The target was NusG, a bacterial transcription termination/antitermination protein, here from the Terrabacteria group. Its binding site combined a helical stretch from Glu109 to Leu117, strand residues such as Ile11, Val63 and Tyr69, and loops bearing Tyr66, Lys68 and Leu94, by the numbering of the sequence that follows.

Target sequence: MDLQEPRAWYIVQTVSKHEEQAKMNIELRVESLGMQEYIFNVLVPKKIVREKKKNGEYKEVEVILYPKYIFIDMIVTDDTWFMVRNTPLVTGFLGSSGGGAKPVPVSSEEMQTIFDLMGIKEEDKTEFEGEVGDQVEIISGNFKGSEGVIESIDLSKKIAVVLISMFGRATPAELSFSDLKVKK

Starting nanobody: QVQLQESGGGLVQPGGSLRLSCAASGFISIPGAMGWFRQAPGKEREFVAASNRFLSKTNYADSVKGRFTISTDNAKNTVYLQMNSLNSGDTAVYYCAAVGDLGKDLEREEDVNYWGQGTQVTVSS

This is the structural model for those sequences.
Amino acid sequence: MDLQEPRAWYIVQTVSKHEEQAKMNIELRVESLGMQEYIFNVLVPKKIVREKKKNGEYKEVEVILYPKYIFIDMIVTDDTWFMVRNTPLVTGFLGSSGGGAKPVPVSSEEMQTIFDLMGIKEEDKTEFEGEVGDQVEIISGNFKGSEGVIESIDLSKKIAVVLISMFGRATPAELSFSDLKVKK
Amino acid sequence: QVQLQESGGGLVQPGGSLRLSCAASGFISIPGAMGWFRQAPGKEREFVAASNRFLSKTNYADSVKGRFTISTDNAKNTVYLQMNSLNSGDTAVYYCAAVGDLGKDLEREEDVNYWGQGTQVTVSS
């Protein structure tokens, strides 16, 4: 059967913990079989995360976003499908159940979401350790130097409403997590 | 670290509607499958609905098909359950659930990697 689909990204399952080796194996076959006009990119989506070491210092650690999976930017044909499917450490295309079912392409919207995740360069500020009721110090912005109590937290916007004592009155202020330090 | 937080539960009359929300935080990557289970008093927890955003696939338990609709907000990492035409059989604690493995659907309790704490839905006259 002549299978040819428009160029798209596809999700390919690999042997666990062998994502990079599977990527390399595919890339070698693209070169040896001359498939550069059909297979354009092989991606193991990753981001850098800061981890706290035992001595209190941080190190940057690379984290694979989707273990067991790689993403291939390709034109699916009978030949490219067969080559990828039979590459060592590849177990198949996601969304294909066999029996001639076509691989399911990743939508442009979902691929953009993955690219955006890979572009995040520092630790996720949702690691903010404050809870409602915690006392915080304000370390930047218009209220720098003040203290207050967290009244509410909006994780999606990465803000907290903090009750700040001003002139003897508790005044709510919406502050970014990055403006706050939880007092312990 | 990883947290699923449900909201929107409450008391409703038969035939009424409720919308549940589940906000996910602390995930390194966006889960492919997210969804809902429920547990009525004295019963086992059962599957309600799931969405897989990479496969553009939704599944529903037969008992809610046509009445419940699952949807997602990619920008907010949130899944919703719109529950219409509620009846007494829908009374339960509703749990948000997520699976980290892209190749697994969210239909069986044993495949769930992350659970929320639950929100109570009560349908009574």

The nanobody was numbered sequentially, not by an antibody scheme. All structures and changes in binding were computed, and none was measured. Each trial was compared with its parent, the best design up to that point.

In the starting model, binder residues Ile28, Ser29 and Ile30 of CDR1 lay along the target, with Ser29 hydrogen bonding to the backbone of target Leu65. Binder Phe54 in CDR2 and Leu102 in CDR3 both rested against target Ile11 and Tyr66.

Trial 1 made D101E and G103T in CDR3, and predicted affinity fell sharply. Binder Asp101 had formed a salt bridge with target Lys68 and a hydrogen bond to Tyr69, which the Gly103 backbone also bonded to. The variant had no reliable pose. A longer acid or a branched residue replacing glycine could each have upset this arrangement.

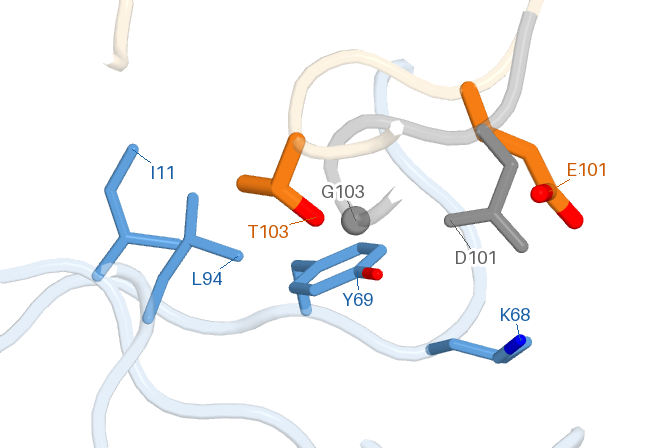
D101E and G103T overlaid on the parent pose near target Lys68 and Tyr69, with old side chains gray, new ones orange and target residues blue. Only one of the repeated predictions is pictured each time, with dashes for its possible hydrogen bonds; the text counts only contacts that most of the models share.

Trial 2 paired I30T in CDR1 with L102Y in CDR3, for a large decrease in predicted affinity. Binder Ile30 had packed against target Thr113 and Leu117, and Leu102 against Ile11, Tyr66 and Tyr69. Both substitutions brought hydroxyls into largely nonpolar contacts, and the variant could not be placed with confidence.

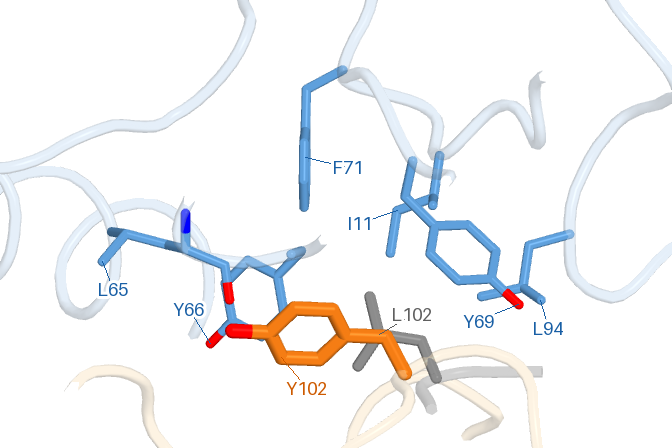
L102Y on the parent pose, near target Ile11, Tyr66 and Tyr69.

With R53T in CDR2 and L102F in trial 3, predicted affinity dropped steeply. Binder Arg53 had touched target Glu110, whose charge threonine could not complement. Phenylalanine kept position 102 hydrophobic but changed its shape. No dependable pose emerged, and either substitution may have been responsible.

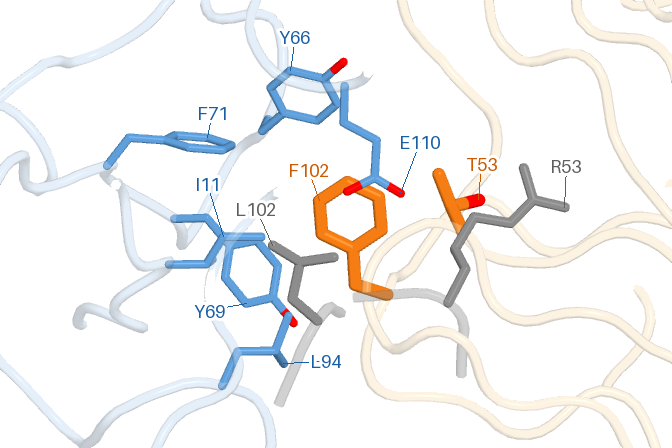
L102F and R53T with target Ile11, Tyr66, Tyr69 and Glu110.

Trial 4 combined G26L in CDR1 with G103Y and greatly decreased predicted affinity. Binder Gly26 had made no lasting target contact, whereas Gly103 had bonded to target Tyr69. The pose became uncertain, perhaps because one of the loops needed the backbone freedom of glycine.

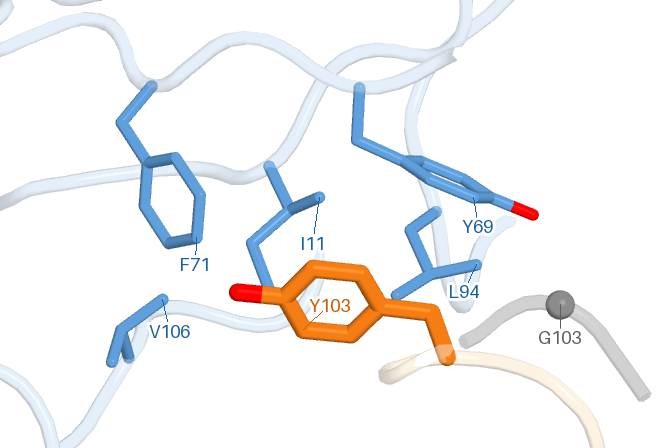
G103Y on the parent pose, near target Tyr69 and Leu94.

I28Y in CDR1 and G103V, tested in trial 5, also lowered predicted affinity substantially. Binder Ile28 had leaned on target Lys47 and Val63. Both substitutions added bulk at contact points, and no trustworthy pose remained to show which mattered.

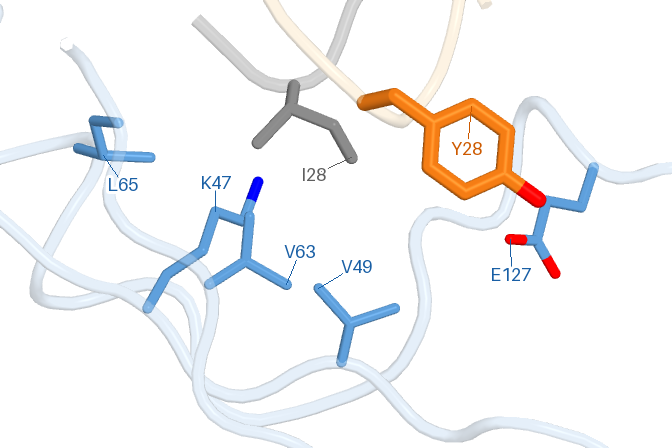
I28Y on the parent pose, near target Lys47 and Val63.

In trial 6, L55V in CDR2 and G103A decreased predicted affinity. Binder Leu55 had packed against target Leu94, which the shorter valine may have struggled to reach, while alanine added a methyl beside the bond to target Tyr69. Even these conservative substitutions left the binding mode unresolved.

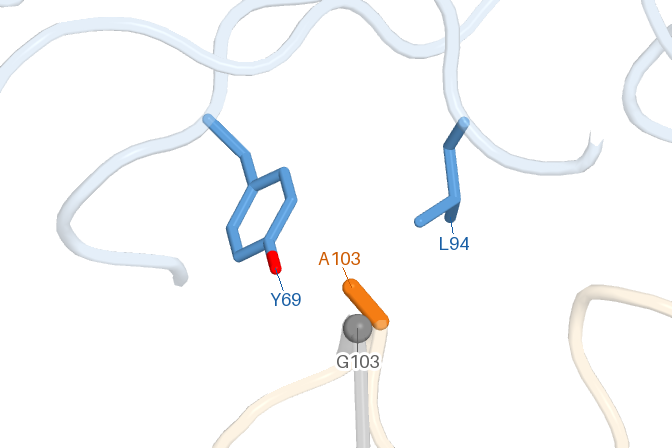
G103A on the parent pose, near target Tyr69 and Leu94.

Trial 7 introduced F27I in CDR1 and F54W in CDR2, and the predicted loss of affinity was large. Binder Phe27 had no consistent target partner, but Phe54 had nestled among target Ile11, Tyr66, Glu110 and Ile114. Tryptophan may have been too big there, although the paired substitution and unreliable pose left this unproven.

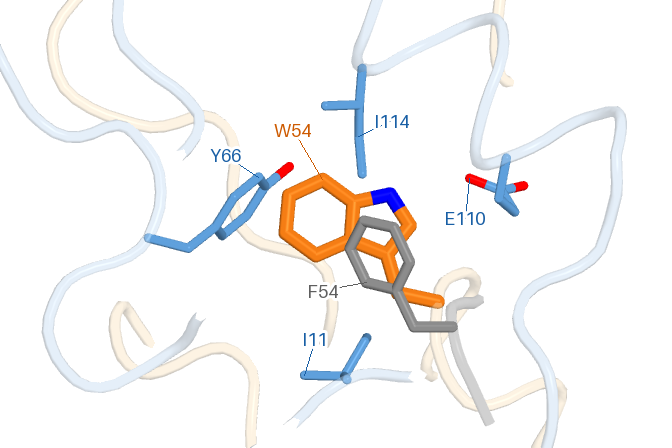
F54W on the parent pose, among target Ile11, Tyr66, Glu110 and Ile114.

Trial 8 made N52K and T58K in CDR2, and predicted affinity increased. Neither position held a steady target contact before or after. Elsewhere, the binder's Phe54 backbone gained a hydrogen bond to target Glu110, while Ile30 lost touch with target Thr113. The lysines may have adjusted the loop or added attraction to the acidic helix. Both were carried into the new parent.

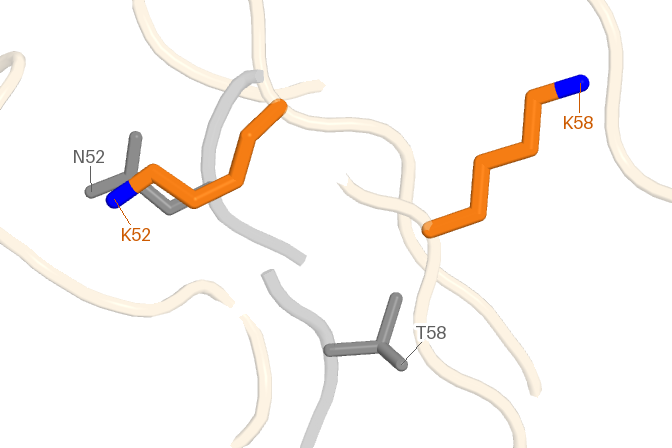
N52K and T58K, with no target residue close enough to draw.

R53Y and G103Y in trial 9 brought a marked decrease in predicted affinity. Binder Arg53 had only grazed target Glu110 in this parent, and Gly103 still bonded to target Tyr69. Removing a charge or crowding CDR3 might explain why no convincing pose was found.

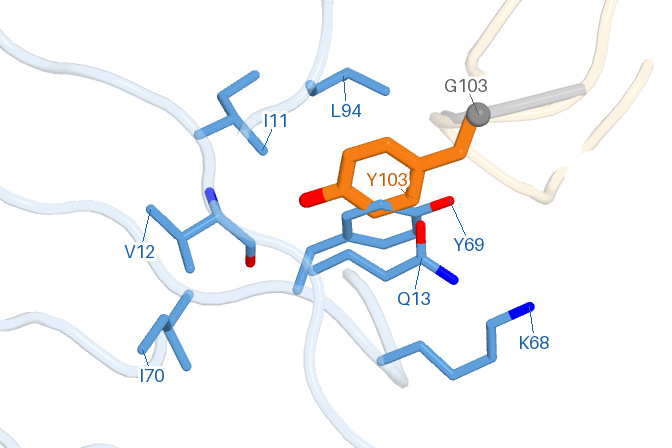
G103Y on the parent pose, near target Gln13, Lys68 and Tyr69.

Trial 10 installed D101W and G103W, and predicted affinity was much lower. Tryptophan could not reproduce the salt bridge from binder Asp101 to target Lys68, and two large rings probably strained the close approach to target Tyr69. The complex could not be modelled reliably.

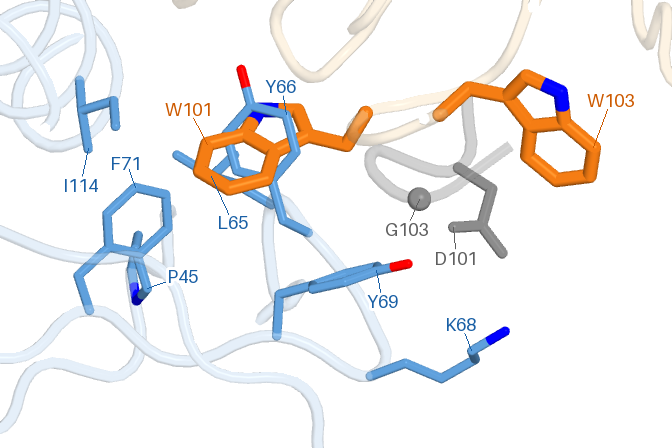
D101W and G103W on the parent pose, near target Tyr66, Lys68 and Tyr69.

For I30F and L102S in trial 11, predicted affinity declined heavily. Binder Ile30 had touched target Leu117 and bonded through its backbone to target Tyr66. Serine offered little to replace the nonpolar packing of binder Leu102, but the pose was too uncertain to separate the two effects.

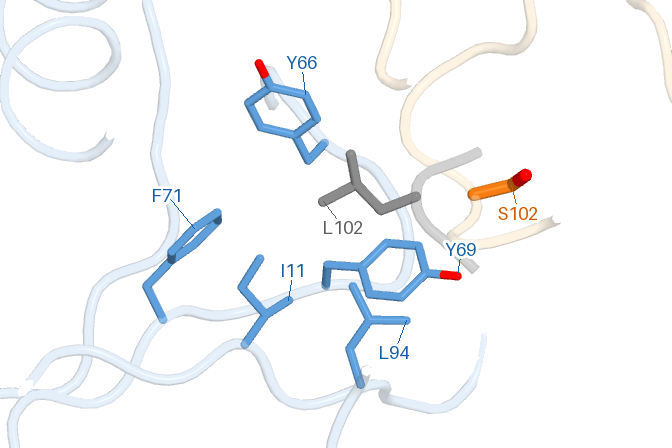
L102S on the parent pose, near target Ile11, Tyr66 and Tyr69.

Trial 12 made G100L in CDR3 alone and increased predicted affinity. Neither residue contacted the target consistently. Binder Arg53 gained a salt bridge with target Glu110, while the Phe54 backbone lost its bond to that glutamate. Leucine may have steadied CDR3 just before Asp101 and Leu102, an indirect effect the contacts could not confirm. This variant became the parent.

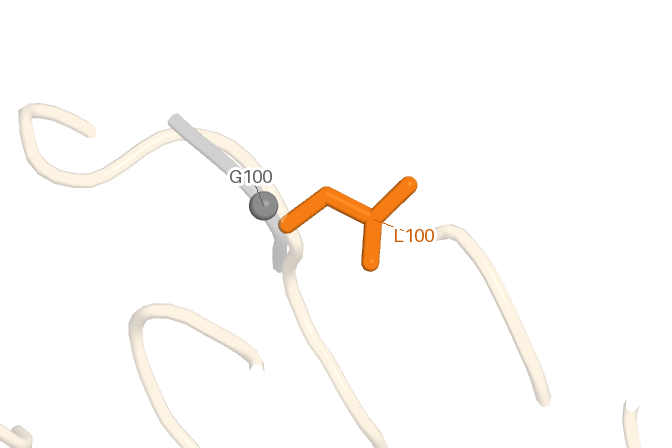
G100L, with no target residue close enough to draw.

F54Y, the only substitution in trial 13, caused a large decrease in predicted affinity. Binder Phe54 had been surrounded by target Ile11, Tyr66, Val106, Glu110 and Ile114. One added hydroxyl left no credible pose, suggesting a snug, mostly hydrophobic pocket with little room beyond a phenyl ring.

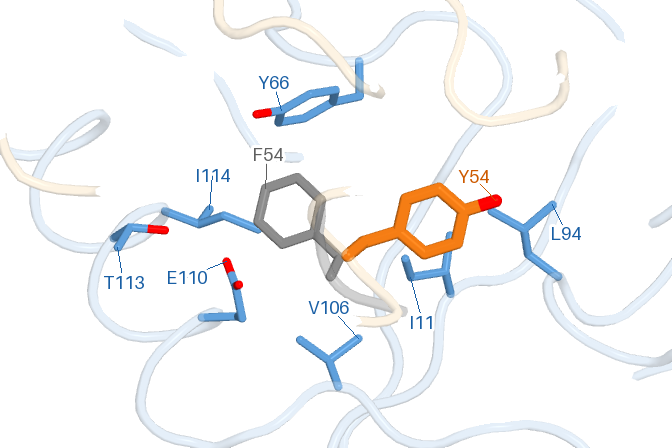
F54Y on the parent pose, among target Ile11, Tyr66, Val106 and Ile114.

Trial 14 tested R108L in CDR3, and predicted affinity was essentially unchanged. The pose shifted, but neither arginine nor leucine engaged the target steadily, consistent with a position outside the interface. The parent was kept.

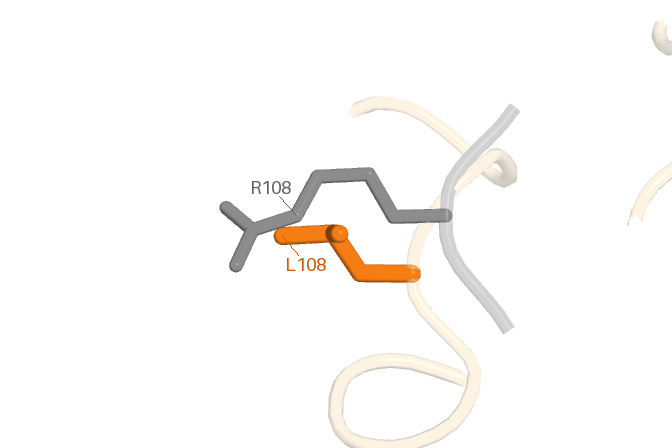
R108L, with no target residue close enough to draw.

In trial 15, I30L and the CDR2 substitution S56G left predicted affinity about level. Binder Leu30 kept the backbone bond to target Tyr66 but lost the packing on Leu117, and position 56 remained without a stable contact. The pose moved and the binder's Arg53 salt bridge disappeared, so the contacts did not explain the even result. Neither substitution was retained.

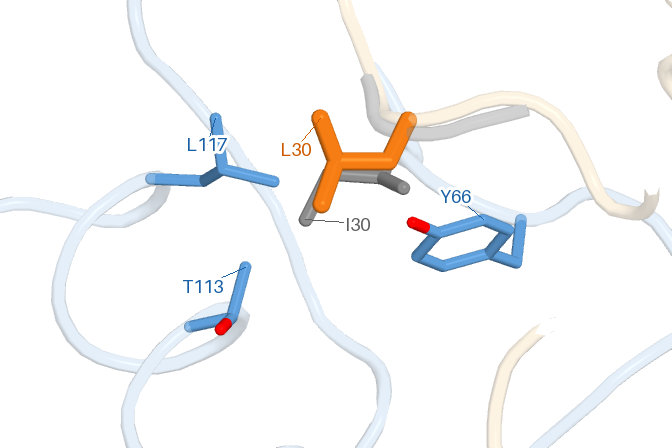
I30L with target Tyr66, Thr113 and Leu117.

Trial 16 joined I28W with G103D, and predicted affinity decreased greatly. Binder Trp28 reached target Val49 as well as Val63, and Asp103 kept the backbone bond to target Tyr69. In the shifted pose, binder Ile30 gained packing on target Tyr66, and Leu102 on target Leu94. However, Ile30 lost its backbone bond to Tyr66, while binder Ser29 and Asp101 stopped packing on Tyr66 and Tyr69, respectively. The new contacts apparently did not make up for those lost.

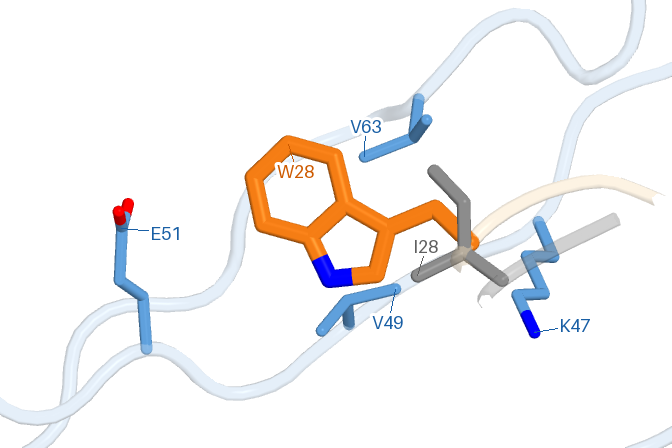
I28W with target Lys47, Val49, Glu51 and Val63.

L55D in trial 17 lowered predicted affinity. Binder Leu55 had covered target Leu94 and Val104, whereas aspartate made no persistent contact and the pose shifted. A short, charged side chain was probably a poor match for this nonpolar patch.

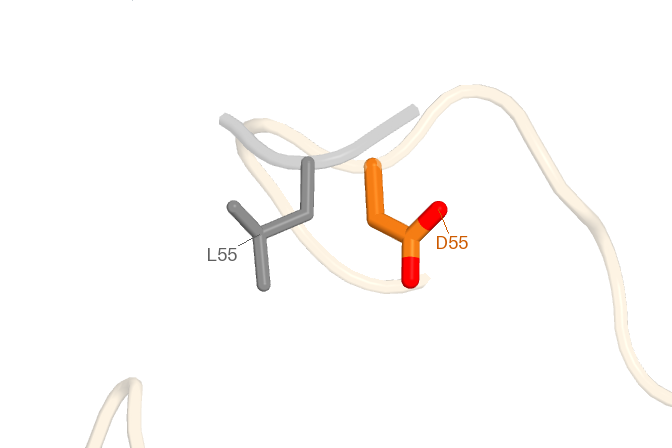
L55D with the parent laid onto the new pose and no target residue close enough to draw.

Trial 18 made L102G, and predicted affinity fell far below the parent's. Removing the side chain eliminated its packing against target Ile11, Tyr66 and Tyr69, and no well-defined pose survived. Lost hydrophobic contact, possibly with a looser loop, was the likely cause.

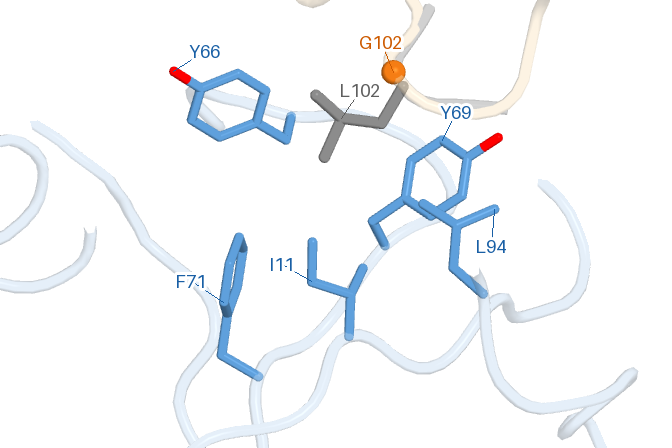
L102G on the parent pose, near target Ile11, Tyr66 and Tyr69.

The best design overall came from trial 12 and carried N52K, T58K and G100L. Its predicted affinity was far above that of the starting nanobody, and its interface was modelled with moderate confidence.

Final nanobody: QVQLQESGGGLVQPGGSLRLSCAASGFISIPGAMGWFRQAPGKEREFVAASKRFLSKKNYADSVKGRFTISTDNAKNTVYLQMNSLNSGDTAVYYCAAVLDLGKDLEREEDVNYWGQGTQVTVSS

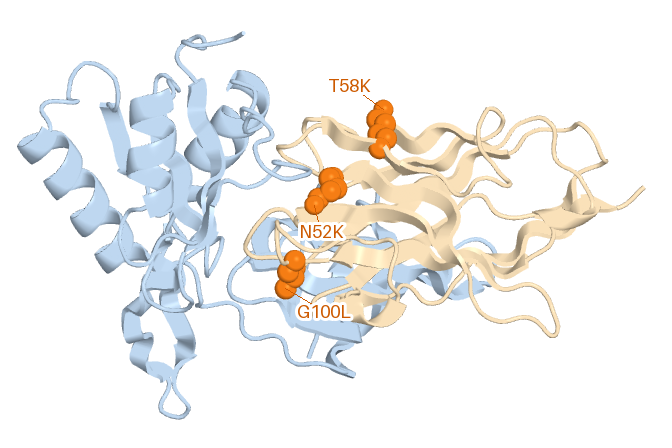
The final complex, with the target pale blue, the binder pale orange and side chains that differ from the start as orange spheres.

The predictions favored a binder with phenylalanine at 54 and leucine at 102 against target Ile11 and Tyr66, plus leucine at 55 over target Leu94 and Val104. Around this core, the best design placed Asp101 against target Lys68, the Gly103 backbone against Tyr69 and Arg53 against Glu110, with CDR1 positions 28 to 30 along target Val63, Leu65, Tyr66 and Leu117. The predicted gains came from positions without steady target contact, which left these contact residues in place.

The clearest things to avoid were a hydroxyl on the ring at 54, an acid at 55 and loss of the side chain at 102. Every variant that replaced Gly103 or put an aromatic ring at 102 also had lower predicted affinity, though always alongside a second substitution.